The target is a DUF1801 domain-containing protein from an unclassified Modestobacter.

Target sequence: MSAPAPPDEIQQLLAGHPLAVARATLDLRDLLRTAYPELQERVRTGWHSTNHRHPQAGFVCGLFPRDTGVTLVFERGTQLPDPEGLLRGTGRTVRSLEFVAAPTPEAADAVAEFVHQAIALGRRSNLR

Starting minibinder: SRPVTKEEFKEDYRDYLKWPDENFGNAPEYLKERLKEILKIKEPNEKLRELRKLMLAFIDLGR

In silico complex, binder last:
């Protein structure tokens, strides 16, 4: 089990954001910590984000709080199964989801599945 | 947010160098030109802030 980021670093990350943004970020963070306790969480001060890494898969996703919402970023998002076309982006590898409020149960389920697939992808890529 | 330490800058910047190489091939020219200007910034915190803004602006185009 990887230790979470220190509580004061999470508080500093979210200070200055609207309550709705802070709540959405915390709910997504709680989802990741509860469903995937093996992820190592770090606050990235320069990026103003959280970084979530798997011991075998590497970088999985990051949370980027903004002025009106929070962006969940998947570095290898183009390789994740997405039959409903929920992921956004035009880059060669990066895709994202946007949240202006806490995720609905349906959105939370989708996030959990994308994270599961991102972990599985990274583990396959790193078996060589 | 607080200024980055020297070690934090190295880690954050290393991760950032992968993003332009992997993602900006599809970016409009004005974002590519902005990247060139950002890379000239000498102050580390300003550089990272502008890189973050650029990455998020590119992501926003896909919304």
């Amino acid at each position: 089990m990887s230790a979470p980021a220190p509580p004061d670093e999470i508080q500093q990350l979210l200070a200055g954001h609207p309550l709705a943004v802070a709540r959405a970020t915390l709910d997504l963070r709680d989802l990741l910590r509860t469903a995937y306790p093996e992820l190592q969480e770090r606050v990235r001060t320069g990026w103003h984000s959280t970084n979530h890494r798997h011991p075998q898969a590497g970088f999985v996703c990051g949370l980027f709080p903004r002025d009106t919402g929070v962006t969940l970023v998947f570095e290898r998002g183009t390789q994740l199964p997405d039959p409903e076309g929920l992921l956004r982006g035009t880059g060669r590898t990066v895709r994202s989801l946007e949240f202006v409020a806490a995720p609905t149960p349906e959105a939370a389920d989708a996030v959990a599945e994308f994270v599961h697939q991102a972990i599985a992808l990274g583990r396959r890529s790193n078996l060589r | 947010s607080r200024p980055v330490t020297k070690e934090e800058f190295k880690e954050d910047y290393r991760d950032y160098l992968k993003w332009p190489d992997e993602n900006f091939g599809n970016a409009p020219e004005y974002l590519k030109e902005r990247l060139k200007e950002i890379l000239k910034i000498k102050e580390p915190n300003e550089k990272l802030r502008e890189l973050r803004k650029l990455m998020l602006a590119f992501i926003d185009l896909g919304r």

All structures and binding effects here were predicted by computation, and none was measured.

## Variant 1

The binder swaps D12→E and E22→I in helix 1, with L56→F in helix 3, gave far better predicted binding than the starting design. E12 gave up the salt bridge to target R44 but extended its backbone hydrogen bonding along target T45–W47. I22 made no steady contact, but it removed an acid from beside target E75. Where leucine had packed against target R66, F56 also reached F64 and T71. Less repulsion and fuller packing may both have helped. This variant became the template, the best design so far, on which further swaps were made.

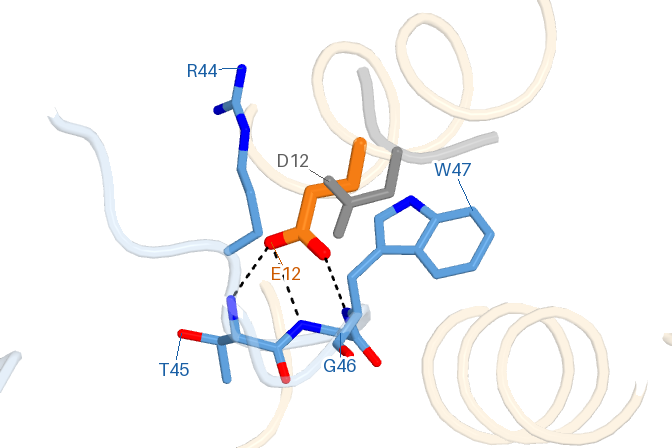
D12→E beside target R44, T45, G46 and W47, with the old side chain gray, the new one orange and target residues blue. Here and below, any dashes link polar atoms that lie close in one sampled model; only those that persist from model to model count as bonds in the text.

## Variant 2

The predicted verdict on Y16→L, in binder helix 1, was much weaker binding. Tyrosine had packed against target W47, whereas leucine found no steady partner, and a hydrogen bond from the binder's E12 backbone to W47 also disappeared. The smaller side chain probably could not replace the ring's contact with the tryptophan.

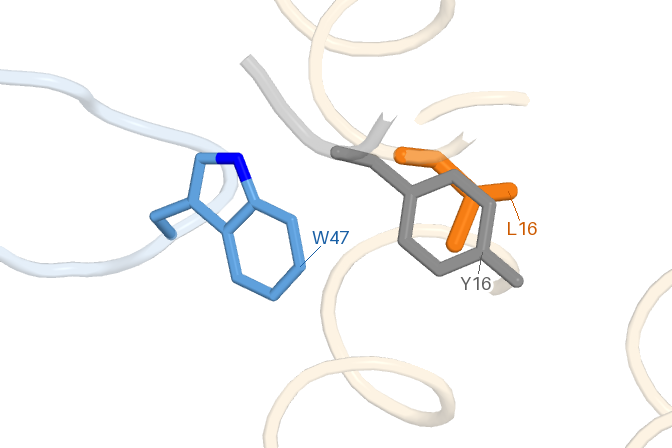
Y16→L beside target W47.

## Variant 3

Introducing N26→Y in a binder loop was predicted to lower binding sharply. Asparagine had hydrogen-bonded to the backbone of target T90. The variant could not be placed reliably, so a poor fit of the bulky ring against that target loop was only a possible explanation.

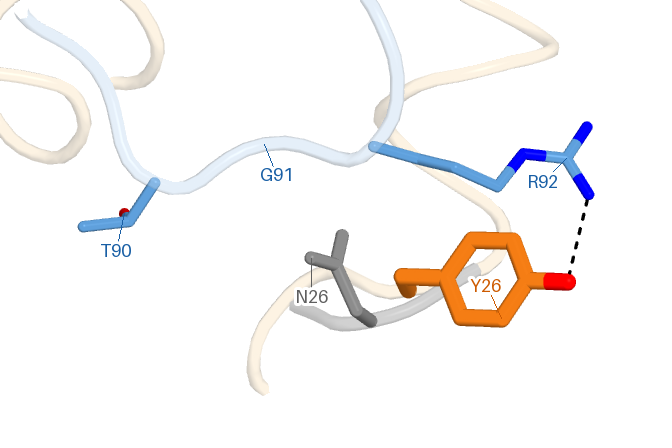
N26→Y beside target T90, G91 and R92.

## Variant 4

With E12→K and R14→Q in helix 1, the binder appeared in the model to fall far short of the template. E12 had packed against target R44 and W47 and bonded to the nearby backbone, while R14 had no steady contact. No dependable pose emerged. A positive lysine beside target R44 was the likelier problem, though it was not tested alone.

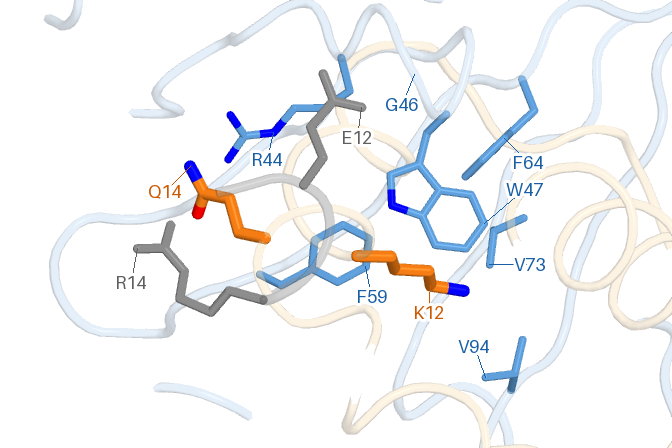
E12→K and R14→Q laid onto the earlier pose, with target R44, G46, W47, F64 and V73 among the residues shown.

## Variant 5

The variant with R2→K, W19→F and L51→Q performed far worse than the template in the prediction. Binder R2, in the N-terminal loop, had hydrogen-bonded to target T45. W19 in helix 1 had packed against target V73, and L51 in helix 3 had grazed target W47. With the new binding geometry uncertain, the loss could not be assigned to one swap.

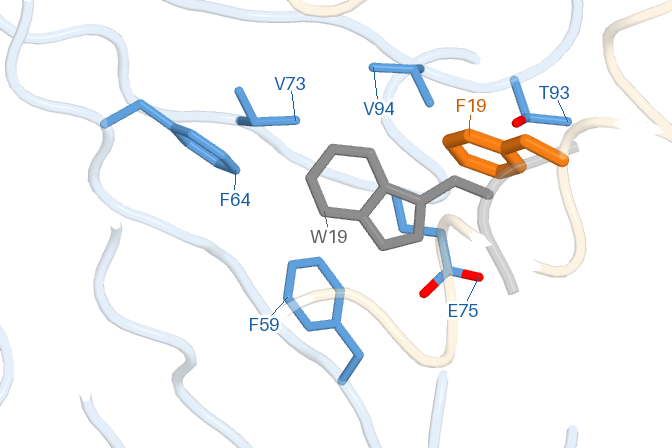
W19→F laid onto the earlier pose, near target F59, F64, V73, E75, T93 and V94.

## Variant 6

For R2→G alone, the computed verdict was a large loss of binding. Glycine only brushed target T45, to which arginine had hydrogen-bonded. This suggested that the binder's N-terminal loop supplied a useful anchor, although glycine may also have made the loop more flexible.

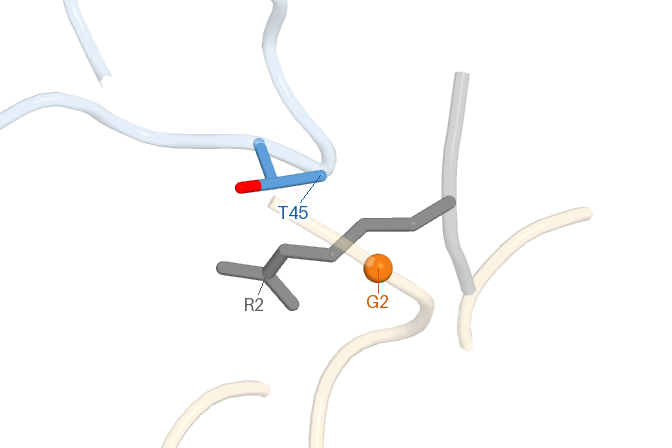
R2→G beside target T45.

## Variant 7

Introducing L48→F, I59→D and R63→K was expected to weaken binding greatly. In binder helix 3, L48 had rested on target G46 and I59 had lightly touched target S96. R63, just past the helix, had formed a salt bridge with target E98. The model gave no trustworthy pose, leaving crowding at G46, the new acid and the loss of arginine all as possible causes.

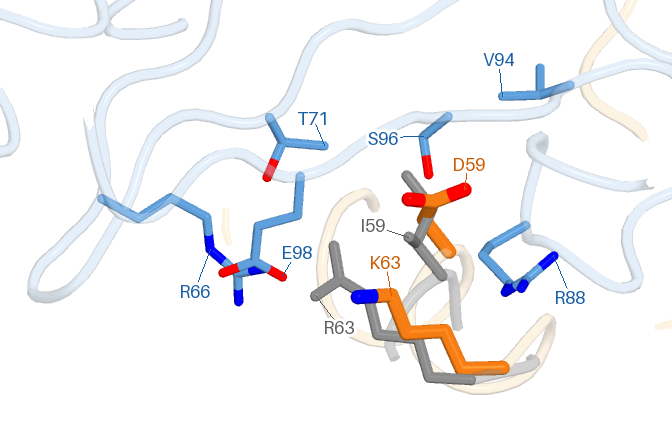
R63→K and I59→D laid onto the earlier pose, near target R66, T71, R88, V94, S96 and E98.

## Variant 8

With W19→H in helix 1 and R52→Q in helix 3, the binder was predicted to underperform the template by a wide margin. W19 had packed against target V73. R52 had lain against target W47 and H48 and hydrogen-bonded to their backbone and that of P65. Both replacements were smaller and may have lacked the reach, but the pose was too uncertain to show this.

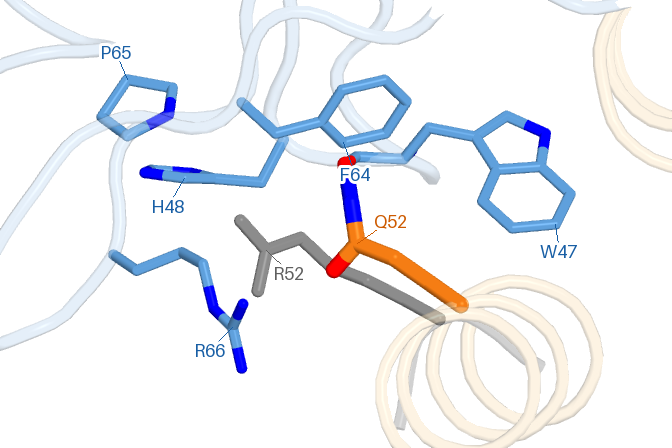
R52→Q near target W47, H48, F64, P65 and R66.

## Variant 9

The D15→W and D60→F variant fared far worse than the template in modelled binding. Binder D15, in helix 1, had formed a salt bridge with target R44 and a hydrogen bond with N51. D60, in helix 3, had paired with target R66. The complex was not predicted with confidence, but uncharged rings could not have preserved either salt bridge.

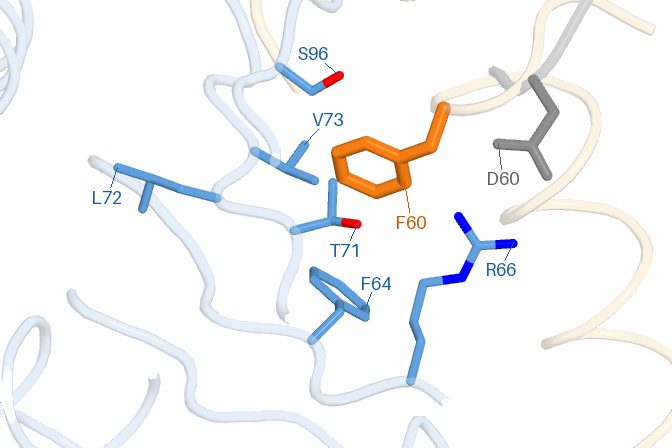
D60→F laid onto the earlier pose, near target F64, R66, T71, L72, V73 and S96.

## Variant 10

The predicted verdict on E12→D and I22→E, both reversions in binder helix 1, was much poorer binding. D12 regained its salt bridge to target R44 but lost the hydrogen bonds around T45–W47. E22 only skimmed target R92 and T93, and binder W19 came away from target V73. F56 was still present, so it seemed insufficient alone to explain the gain in variant 1.

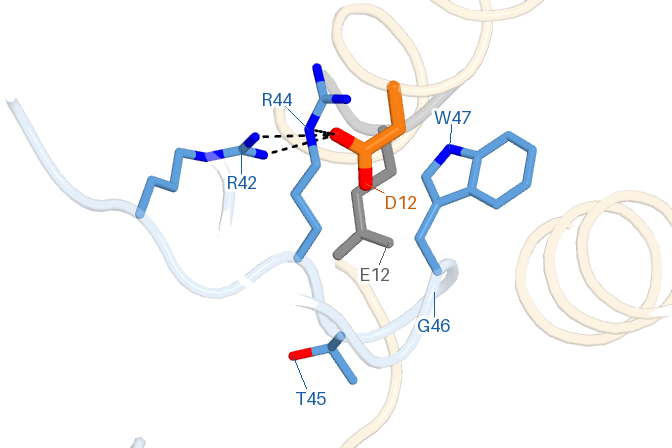
E12→D beside target R42, R44, T45, G46 and W47.

## Variant 11

Introducing E11→P in helix 1 and F56→L in helix 3 was predicted to cut binding severely. Binder E11 had formed salt bridges with target R42 and R44, and F56 had covered target F64, R66 and T71. No reliable pose was found. Proline removed a charge and may have distorted the helix, so this was not a clean test of the ring at 56.

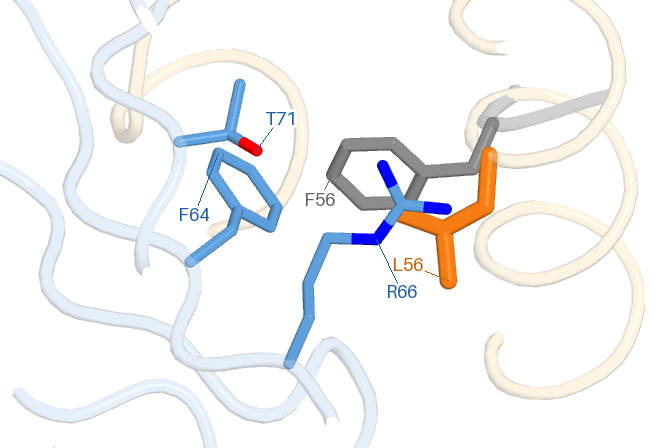
F56→L laid onto the earlier pose, near target F64, R66 and T71.

## Variant 12

With E12→D and L17→I in helix 1, the binder appeared in the prediction to outbind the template, and it took over that role. D12 formed a salt bridge with target R44 and, this time, hydrogen bonds with G46 and W47. Neither residue at binder position 17 had a steady contact, so any effect there was presumably indirect. Binder R2 gained packing on target T45 and D15 on W47, while E11 lost its salt bridge to R44. Since variant 10 also carried D12, the return of E22 now looked the likelier cause of that earlier loss.

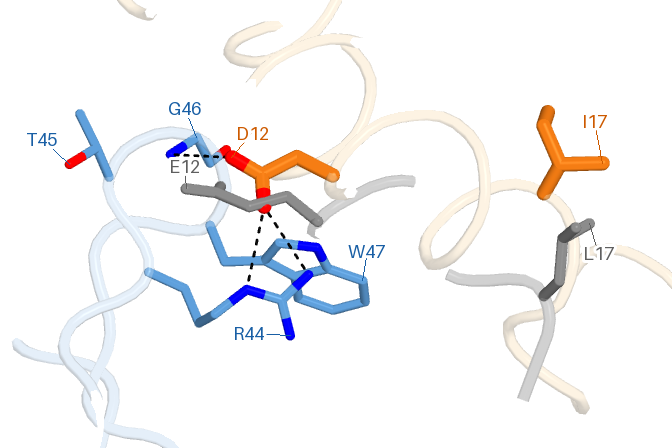
E12→D and L17→I, with target R44, T45, G46 and W47.

## Variant 13

The W19→F variant, changed only at this helix 1 position, performed far worse than the template in predicted binding. Tryptophan had spanned target W47, V73, E75 and V94, whereas phenylalanine kept only V94. The binder shifted, and its R2 lost hold of target T45. The larger ring probably helped seat the whole binder, consistent with variants 5 and 8, which also lacked it.

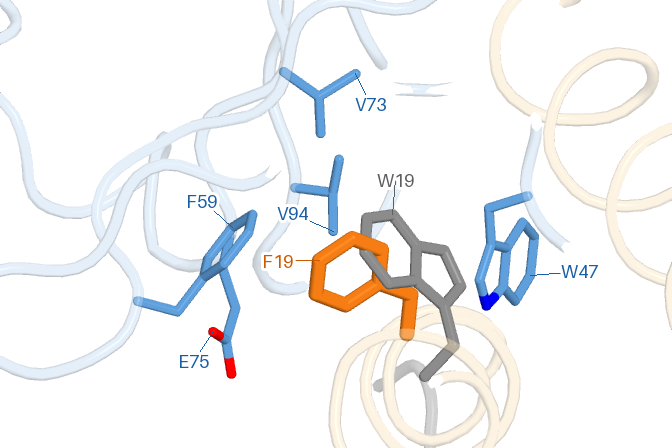
W19→F near target W47, F59, V73, E75 and V94.

## Variant 14

For P20→F in binder helix 1, the computed verdict was improved binding, making this the new template. Proline had packed against target T93, yet phenylalanine had no steady contact. Binder W19 gained a hydrogen bond to target E75 while losing its packing on V73 and V94, and binder N23 bonded to target T93. Removing proline may have let the helix settle differently, as direct contact by the new ring did not explain the gain.

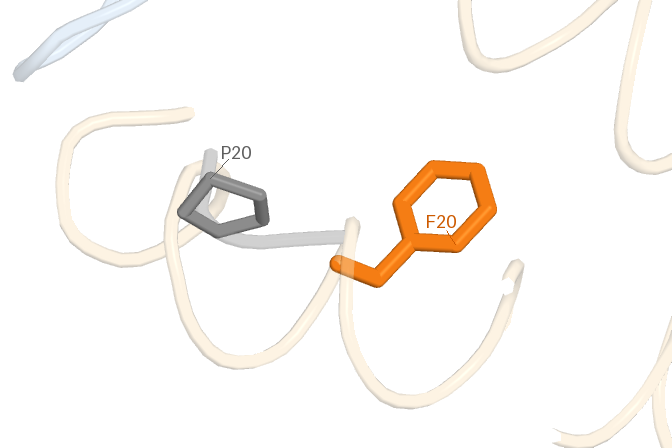
P20→F with the old binder laid onto the new pose and no target residue close enough to be drawn.

## Variant 15

Introducing S1→M at the N-terminus, with F58→H and G62→S in helix 3, was predicted to leave binding about the same. M1 lost serine's hydrogen bond to target H48. Binder position 58 traded packing on target G91 for a backbone hydrogen bond to T90, and S62 bonded to the backbone of target G89. Gains and losses may have cancelled, and the template was kept.

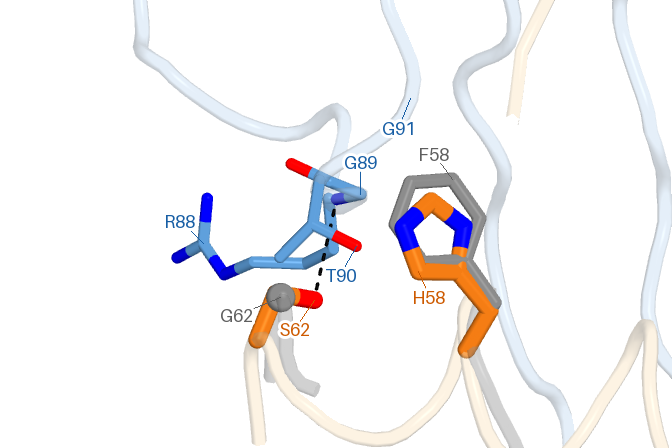
G62→S and F58→H beside target R88, G89, T90 and G91.

## Variant 16

With S1→M at the N-terminus and L35→Y in helix 2, the binder appeared to match the template in modelled binding. Methionine replaced the hydrogen bond to target H48 with packing against L13, T45 and H48. Binder position 35 had no steady contact before or after. Both positions seemed tolerant, but neither swap was carried forward.

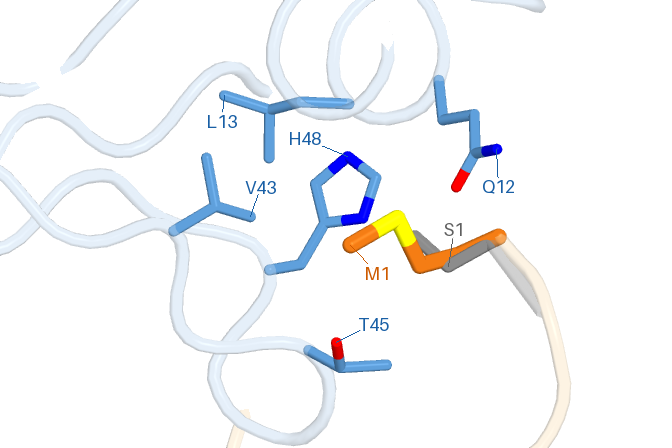
S1→M near target Q12, L13, V43, T45 and H48.

## Variant 17

The variant with R2→K in the N-terminal loop and R52→T in helix 3 was predicted to bind worse than the template. K2 left target T45 for a salt bridge with E9. T52 bonded to the backbone of target G46, but lost arginine's bonds to W47, H48 and P65. Binder Y16 also lost its bond to G46. The new contacts apparently did not make up for the old ones.

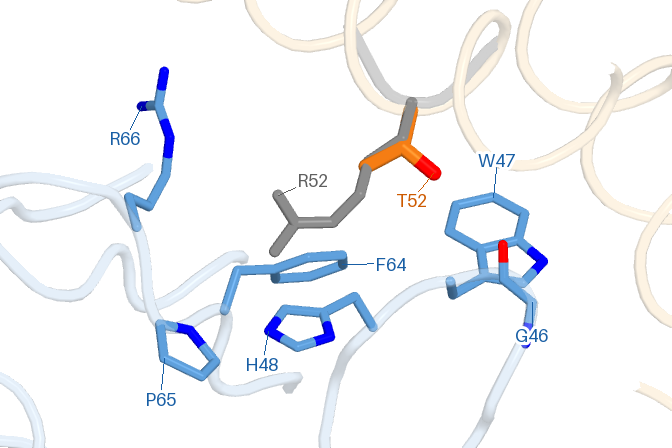
R52→T near target G46, W47, H48, F64, P65 and R66.

## Variant 18

The predicted verdict on D12→E in helix 1 and R63→Y at the binder's C-terminus was weaker binding. E12 kept the main contacts of aspartate and added a bond to the backbone of target T45. Y63 lost the salt bridge to target E98 and merely grazed R88. Binder W19 and R52 also lost hydrogen bonds, to target E75 and H48 respectively. Losing R63 was the more plausible cause, though the swaps were not separated.

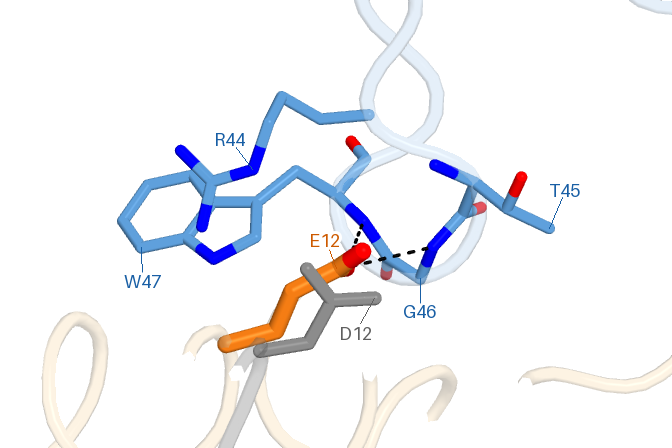
D12→E beside target R44, T45, G46 and W47.

## The final design

The best design overall was variant 14, which carried L17→I, P20→F, E22→I and L56→F, with position 12 back at aspartate. It had a confidently modelled interface and was predicted to bind far better than the starting design.

Final sequence: SRPVTKEEFKEDYRDYIKWFDINFGNAPEYLKERLKEILKIKEPNEKLRELRKLMFAFIDLGR

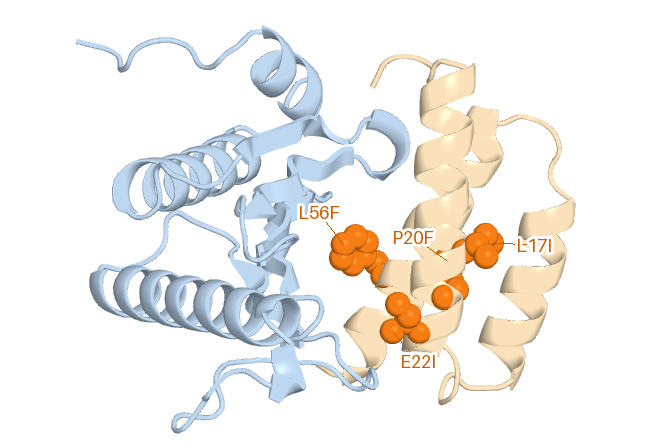
The final complex, with the target pale blue, the binder pale orange and side chains that differ from the start as orange spheres.

## What the target wants

The predictions favored aromatic side chains against target W47, particularly binder Y16 and W19. Single swaps also supported arginine at binder position 2, against target T45, and asparagine at 26, against the T90 backbone. Shrinking any of the first three, or putting tyrosine at 26, brought a large predicted loss.

Evidence from combined swaps favored acids at binder positions 11, 12, 15 and 60, facing target R42, R44 and R66, with either aspartate or glutamate workable at 12. It also favored R52 to reach the target backbone at W47, H48 and P65, R63 to pair with target E98, and F56 over the target's F64 patch, although none of these was isolated.

Away from the steady contacts, the predictions preferred phenylalanine to proline at binder position 20 and, less certainly, isoleucine at 17 and 22. They argued against an acid at 22 near target E75, a positive charge at 12, and trading the binder's salt-bridging residues for uncharged ones.